The target is the DUF3127 domain-containing protein.

Target sequence: MDLLLNMSYELTGTVKVIFDEQTFASGFNKREFVVTSEADKFPQDVKFECLKDKVDLVSKLNKGDKVKVSFDINGREWNEKYYVNLVAWRIEGAAAGGAADDEPPPYDPADEILDEEPPF

Starting nanobody sequence: DVQLVESGGGLVQAGGSLGLSCAASGTDIRNYNAGWYRQAPGKQREMVATSFILGIIEYADSAKGRFTISRDNAKNTVYLQMNSLKPEDTAVYYCNYAIIPPGDGEISYWGQGTQVTVSS

Computed backbone of the complex, before any changes:
Amino acid sequence: MDLLLNMSYELTGTVKVIFDEQTFASGFNKREFVVTSEADKFPQDVKFECLKDKVDLVSKLNKGDKVKVSFDINGREWNEKYYVNLVAWRIEGAAAGGAADDEPPPYDPADEILDEEPPF
Amino acid sequence: DVQLVESGGGLVQAGGSLGLSCAASGTDIRNYNAGWYRQAPGKQREMVATSFILGIIEYADSAKGRFTISRDNAKNTVYLQMNSLKPEDTAVYYCNYAIIPPGDGEISYWGQGTQVTVSS
């Protein structure tokens, strides 16, 4: 219970790409996957990675699965440049054709009438 | 240039304690998987403890319950607290910092090593 009090981020979308697992001499391992966000007019292809024991979560995914991904942000500096990795620790709704019922209703800006708001 | 300097080795009686330090210069330890390894005469070098990113920690079975790896980001230093030492813990202890930059390769840095000798 106490371990579940950490703040985290979530994204819902559709699995687009699943990469092979990578292993390293240090004993570190990871597996990457891409989810296309489904929330608005501008879907994004967002890359996630699972680390160590969590790589097994990726093994349950199939292309086209609708998922909710819970993740942490891991930012780092290398050669004076800054990089961000999105580290997934929970993936829900991974079954083919299964949608997560606890997904919040998507915001669809096409349903809004923008008569009085300036475009951005 | 990344440089690692181990310190804290020495001679200690069985049952005693010793703290090792690995200070880094030329980089920020927060983005590294950091580990302690040891090599006894005539044996292969073996992992003792690794502090991966995002708080993931692993210990060799021989170290569990006796050794504690920790970090001090402000001092740019990784520690290994060794308690309940046994003669079989006698070895040269090396620290290792490893990072996976954008791309496929892991880059690894090693210290020169510090001798730990545990007498009966």

Every binding effect described here is a computer prediction, as are the structures themselves; none has been measured in a laboratory.

The first round tests N33F + E106L. The pair likely disfavors complex formation, and by a wide margin, so the starting design remains the running best. Counting residues sequentially along the chain, N33 lies in CDR1 and E106 in CDR3. In the starting design N33 rests against the target's F28, while E106 packs on F24 and hydrogen-bonds through its side chain to S26 and to the backbone of A25 and S26. With both edits in place, the model no longer settles on a reliable placement for either residue. Leucine cannot form the side-chain hydrogen bonds that glutamate makes, which may contribute, but the two edits arrive together and their effects can't be separated here.

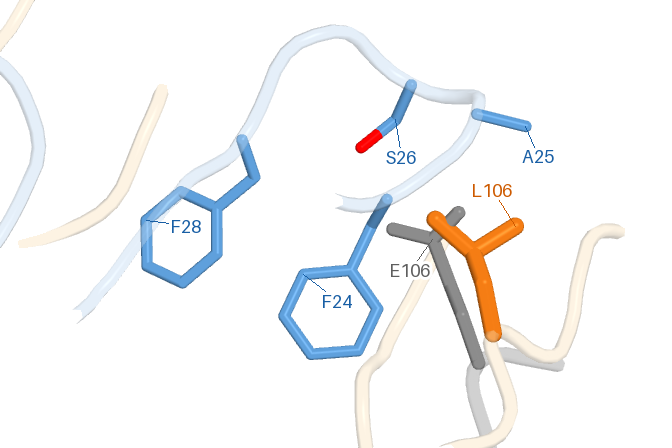
Binder edit E106L near target residues F24, A25, S26 and F28, with the old side chain in gray, the new one in orange, the target in blue, and the variant laid onto the earlier design's pose. Throughout, dashed lines are the polar contacts of just the one model drawn; the text counts only contacts that most of the models share.

Round two tests I56V. Under this edit, the interface with the target is predicted to become weaker, and I56 is kept. This CDR2 residue packs on the target's L51 and K52. Valine, still hydrophobic but smaller, loses L51 and keeps only a marginal touch on K52. The likely reason is simple: the shorter side chain covers less of the target.

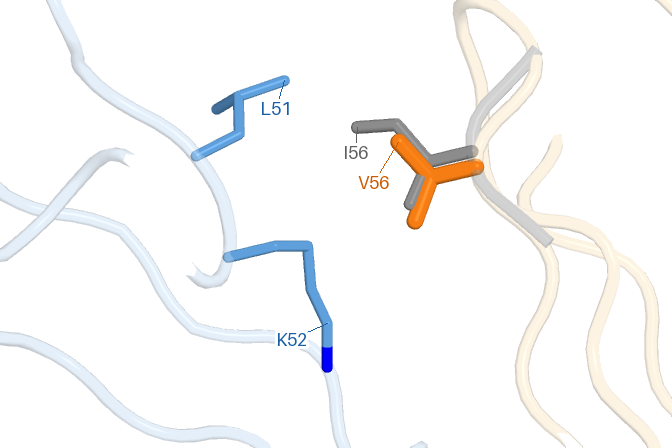
Binder edit I56V beside target residues L51 and K52.

Round three tests F52R. The edit is expected to weaken the complex with the target greatly, so the running best is unchanged. F52, also in CDR2, packs on G27, F28 and K52 of the target. Once arginine replaces it, the modelled arrangement is too uncertain to assign new contacts. A plausible cause is the loss of a nonpolar aromatic ring from a site where the target offers an aromatic partner, F28; arginine is long, but it is charged and not aromatic.

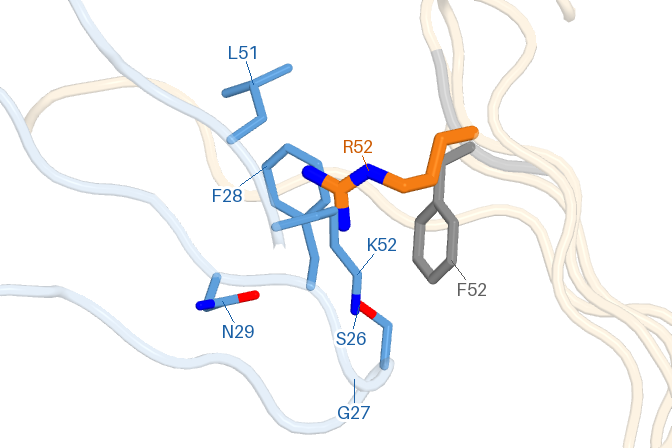
Binder edit F52R, laid onto the earlier design's pose, near target residues S26, G27, F28, N29, L51 and K52.

Round four tests I56D. Built from the running best, this variant is predicted to be much the weaker binder toward the target, and it is set aside. The position is the one that packs on the target's L51 and K52. An aspartate might be thought to suit the positive charge of K52, yet the prediction gives no dependable position for it. The inference that also fits valine at this site is that hydrophobic bulk matters: valine has less of it than isoleucine, and aspartate has a small, charged side chain instead.

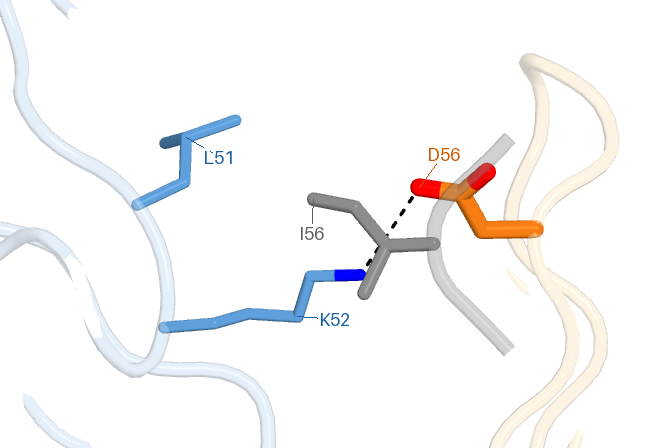
Binder edit I56D beside target residues L51 and K52.

Round five tests E106Y. The edit likely disfavors complex formation strongly, and E106 stays. Here the CDR3 position is changed alone. The glutamate it replaces packs on the target's F24 and bonds to S26 and to the backbone of A25 and S26. Tyrosine has an aromatic ring and a hydroxyl, but no carboxylate, and the model cannot place it with any assurance. That suggests the acidic group is hard to replace here, even with another side chain capable of hydrogen bonding.

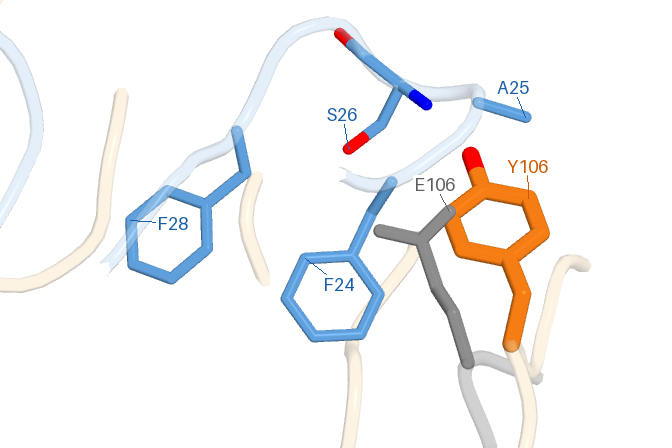
Binder edit E106Y, laid onto the earlier design's pose, near target residues F24, A25, S26 and F28.

Round six tests F52P. Under this edit, the interface with the target is predicted to become far weaker, so F52 is retained. The phenylalanine's contacts with G27, F28 and K52 of the target are no longer reliably modelled. Proline is nonpolar, so keeping the site uncharged is evidently not enough in these predictions. It is also smaller than phenylalanine and has no aromatic ring, which is the probable shortcoming, in line with the result for arginine.

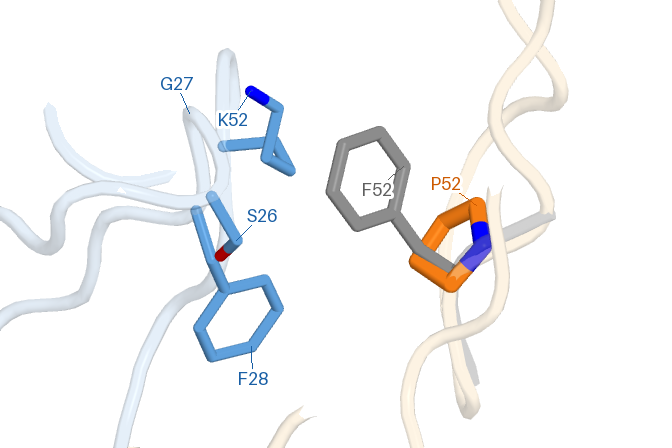
Binder edit F52P, laid onto the earlier design's pose, near target residues S26, G27, F28 and K52.

Round seven tests F52D. The edit is expected to weaken the complex with the target by a large margin, and the running best again stands. The same packing against G27, F28 and K52 is at stake. Aspartate carries a charge opposite to that of the target's K52, but the computed complex still has no trustworthy arrangement. Taken with arginine and proline, this points to the aromatic surface as the feature that matters: a positive, a neutral and a negative replacement all lack it.

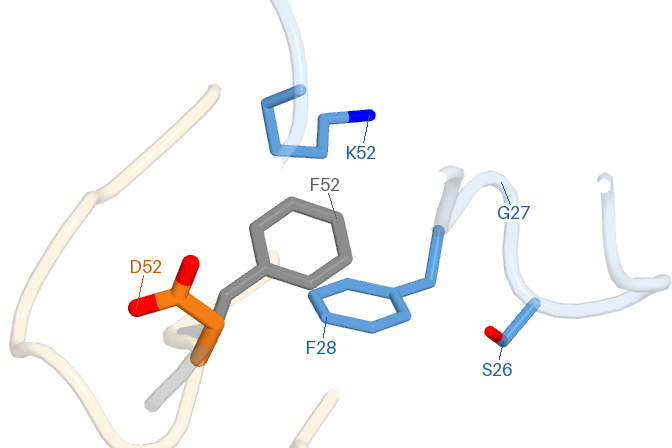
Binder edit F52D, laid onto the earlier design's pose, near target residues S26, G27, F28 and K52.

Round eight tests N31D. Built from the running best, this variant is predicted to be the stronger binder toward the target, by a plain margin, and it becomes the new running best. N31, in CDR1, makes only glancing contact with the target's R76 and E77. D31 packs on R76 instead. Attraction between the new negative charge and the positive arginine is a reasonable explanation, although no salt bridge is modelled. Elsewhere, P102 in CDR3 gains packing on the target's W78.

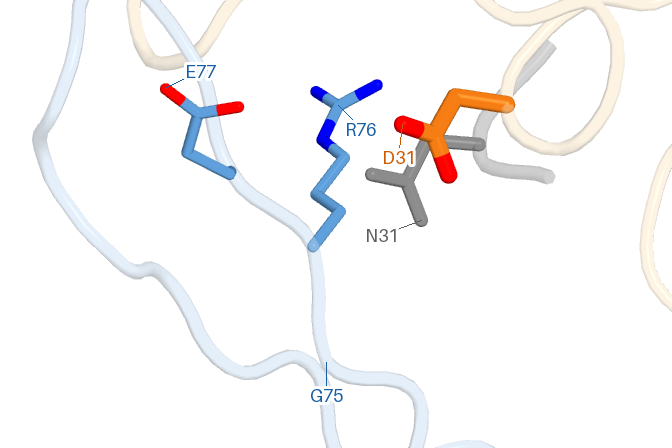
Binder edit N31D near target residues G75, R76 and E77.

Round nine tests I100P + P101L, on the design that now carries D31. The pair likely disfavors complex formation severely, and neither edit is carried forward. Both residues sit in CDR3. I100 packs on the target's F24 and F28 and hydrogen-bonds through its own backbone to R76; P101 packs on W78. None of this survives as a clearly modelled contact. Moving a proline changes how freely the loop's backbone can bend, which may disturb the fit, but the pair does not reveal which substitution does the damage.

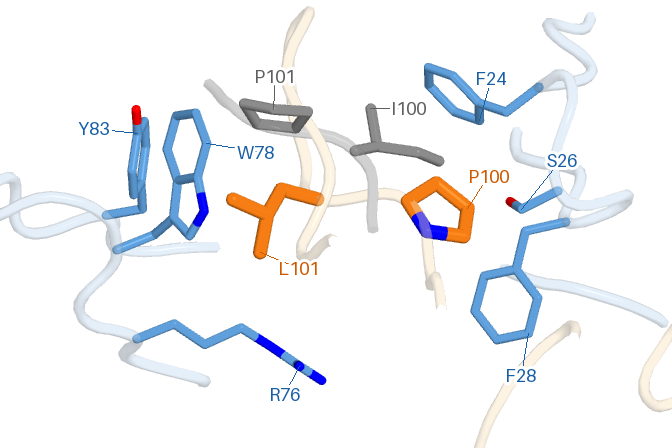
Binder edits I100P and P101L near target residues F24, S26, F28, R76, W78 and Y83.

Round ten tests I107D. Under this edit, the interface with the target is predicted to become far weaker, so I107 remains. This CDR3 isoleucine packs on W78, a large aromatic residue of the target. With aspartate, the model offers no dependable contact at the position. A small charged side chain is probably a poor substitute for a hydrophobic one against the tryptophan.

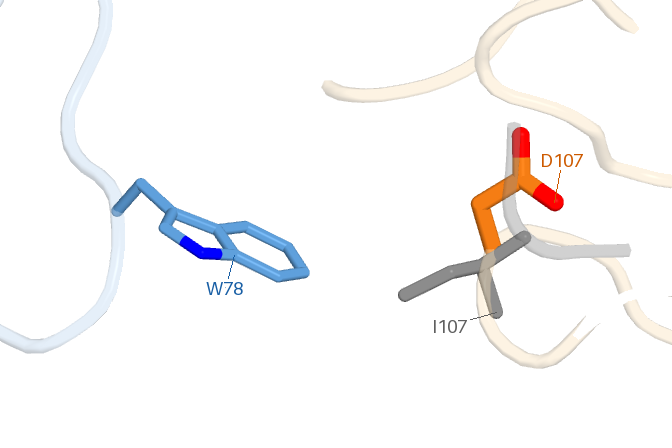
Binder edit I107D, laid onto the earlier design's pose, beside target residue W78.

Round eleven tests P101W + E106F. The pair is expected to weaken the complex with the target greatly, and the running best is untouched. P101 packs on the target's W78. E106 now packs on both F24 and S26, and keeps its side-chain hydrogen bonds to S26 and to the backbone of A25 and S26. Neither replacement receives a credible placement. Phenylalanine cannot make glutamate's hydrogen bonds, a likely part of the problem given the result for tyrosine alone; the effect of tryptophan at 101 stays unknown.

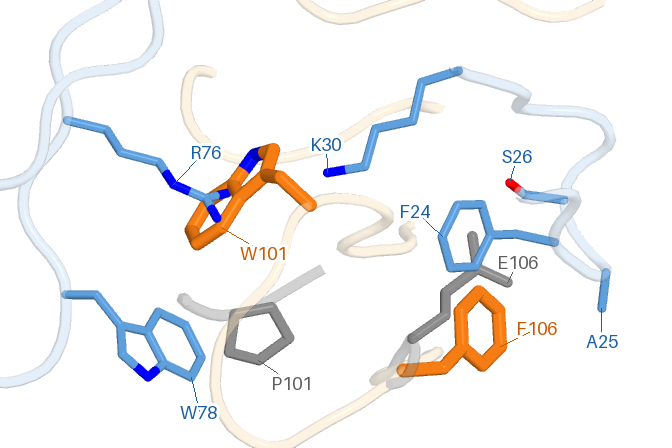
Binder edits P101W and E106F, laid onto the earlier design's pose, near target residues F24, A25, S26, K30, R76 and W78.

Round twelve tests N33H + G105T. Built from the running best, this variant is predicted to be the stronger binder toward the target, again plainly, and both edits join the running best. In CDR1, H33 packs on the target's F28, just as N33 did. In CDR3, neither G105 nor T105 has a steady contact with the target. The visible change is next door: the unedited D104 now forms a salt bridge with K30, hydrogen-bonds to Q22 and packs on F24. Those new contacts, especially the pairing of opposite charges, may explain the gain, but which edit brings them about is not resolved.

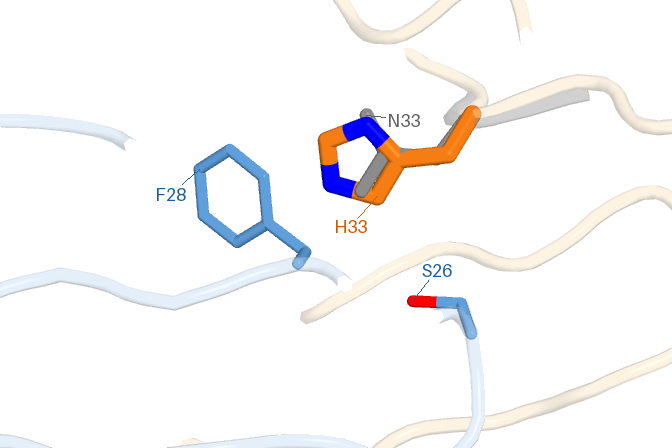
Binder edit N33H near target residues S26 and F28.

Round thirteen tests H33I. The edit likely leaves complex formation about as it was, so H33 is kept. I33 packs on the target's F28 and also on S26, whereas D31 loses its packing on R76. The added contact and the lost one may offset each other. Histidine and isoleucine seem nearly interchangeable here, at least in this background.

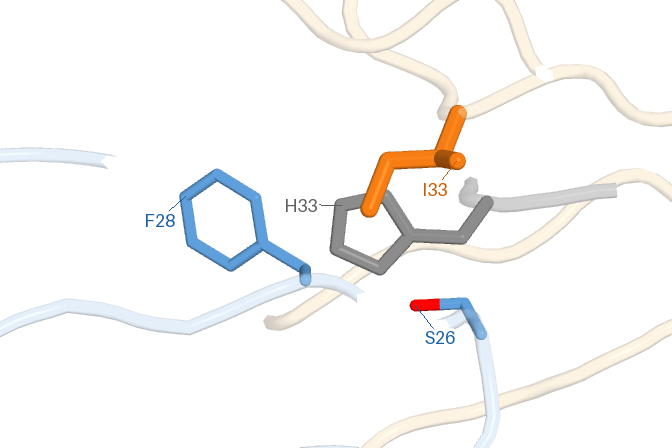
Binder edit H33I near target residues S26 and F28.

Round fourteen tests L54I + I56T. Under these edits, the interface with the target is predicted to become weaker, and the running best holds. Both positions are in CDR2. L54 packs on the target's N74 and V87; I54 turns to F28, L51 and K52 instead. T56 loses the steady packing on L51 and K52 that I56 provides. D31 also gives up R76, and I53 gives up F28. Threonine's smaller, more polar side chain is a likely weakness, consistent with the other changes at 56, but the share due to L54I is unclear.

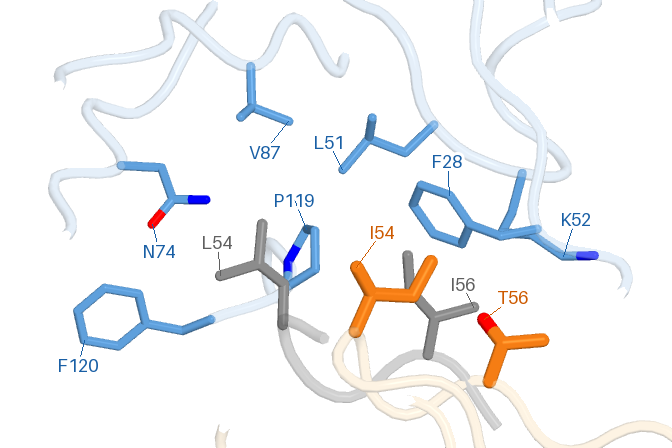
Binder edits L54I and I56T near target residues F28, L51, K52, N74, V87, P119 and F120.

Round fifteen tests D31Y + E58H. The pair is expected to weaken the complex with the target, and neither edit is adopted. Y31 packs on the target's R76 and E77, so contact in CDR1 is not lost. In CDR2, E58 has a salt bridge with K52, while H58 only grazes that lysine. The missing salt bridge is a plausible cause, though giving up the negative charge at 31 could contribute too.

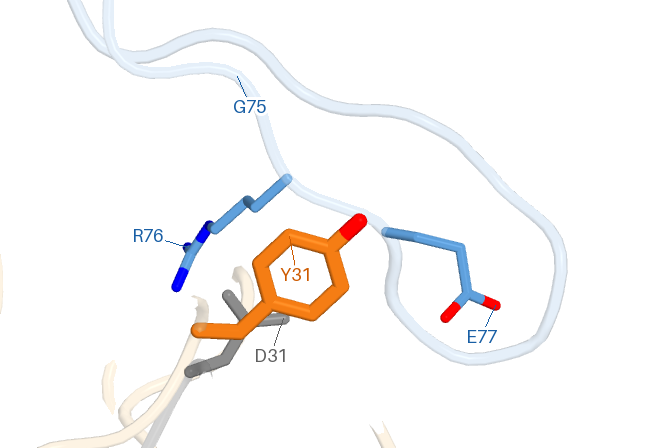
Binder edit D31Y near target residues G75, R76 and E77.

Round sixteen tests I53V + I99N. Built from the running best, this variant is predicted to be the weaker binder toward the target, and it is not carried forward. I53, in CDR2, packs on the target's F28, a contact the smaller valine does not hold steadily. I99, in CDR3, packs on W78; N99 keeps that packing and adds a hydrogen bond to R76. The extra bond evidently does not rescue the pair. Lost hydrophobic surface may be the reason, but the edits are not tested apart.

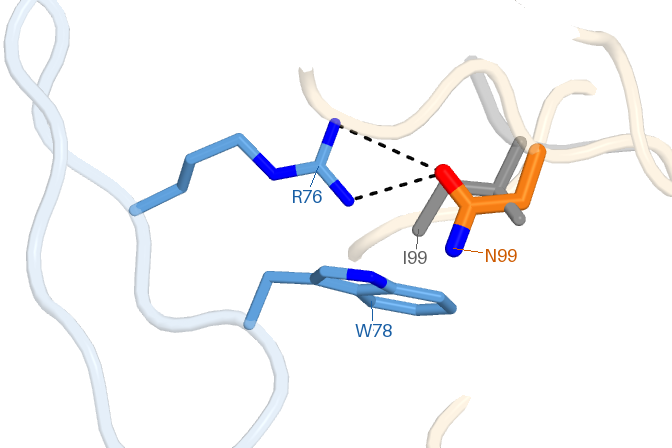
Binder edit I99N near target residues R76 and W78.

Round seventeen tests E58V. The edit likely disfavors complex formation strongly, so E58 stays. Valine has no charge with which to keep the salt bridge to the target's K52, and the computed complex loses any reliable arrangement. Because this edit stands alone, it supports the inference that an acidic side chain matters at 58.

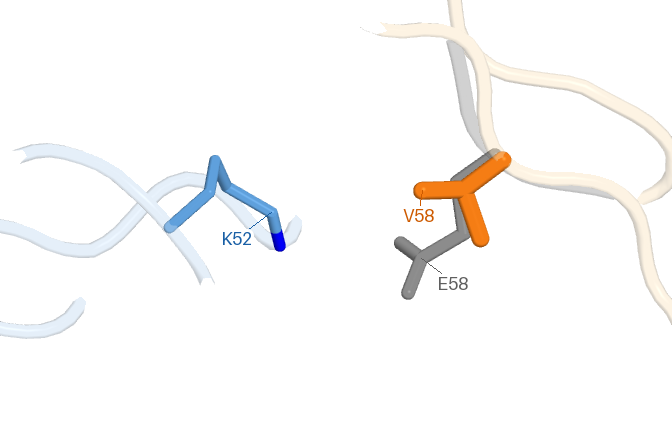
Binder edit E58V, laid onto the earlier design's pose, beside target residue K52.

The overall best is therefore the starting design with N31D + N33H + G105T. It is predicted to bind far better than the start, through an interface modelled with moderate confidence.

Final nanobody sequence: DVQLVESGGGLVQAGGSLGLSCAASGTDIRDYHAGWYRQAPGKQREMVATSFILGIIEYADSAKGRFTISRDNAKNTVYLQMNSLKPEDTAVYYCNYAIIPPGDTEISYWGQGTQVTVSS

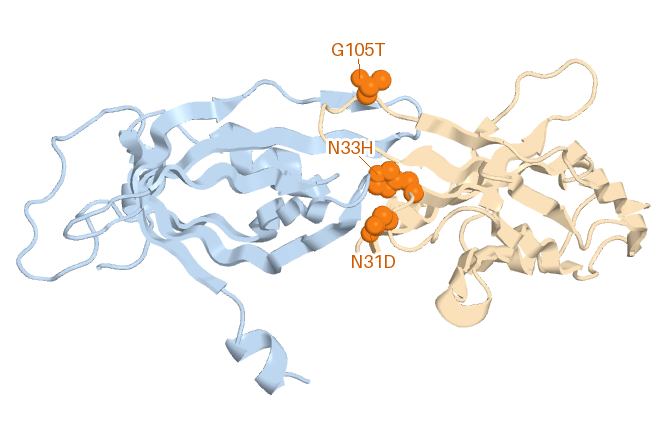
The whole final complex, with the target in pale blue, the binder in pale orange, and the side chains that differ from the start as orange spheres.

What this target wants, as far as the predictions show, is a hydrophobic core framed by well-placed acids. At 52, they favor phenylalanine against G27, F28 and K52; arginine, proline and aspartate all fare far worse. At 56, they favor isoleucine over valine, and strongly over aspartate. At 107, they favor a hydrophobic side chain on W78 rather than an acid.

Among the acids, glutamate at 106 is favored for its hydrogen bonds around A25 and S26, and glutamate at 58 for its salt bridge with K52. Aspartate at 31 is favored over asparagine beside R76. D104, facing K30 and Q22, looks useful but was never varied itself, and it also lies close to the like-charged E32 of the target.

Position 33 tolerates histidine or isoleucine against F28. Positions 53, 54, 99, 100 and 101 also touch the target, but they were changed only in pairs, so the predictions merely advise caution there. What they favor avoiding most clearly is trading the aromatic ring at 52, or the acids at 58 and 106, for side chains that cannot do the same work.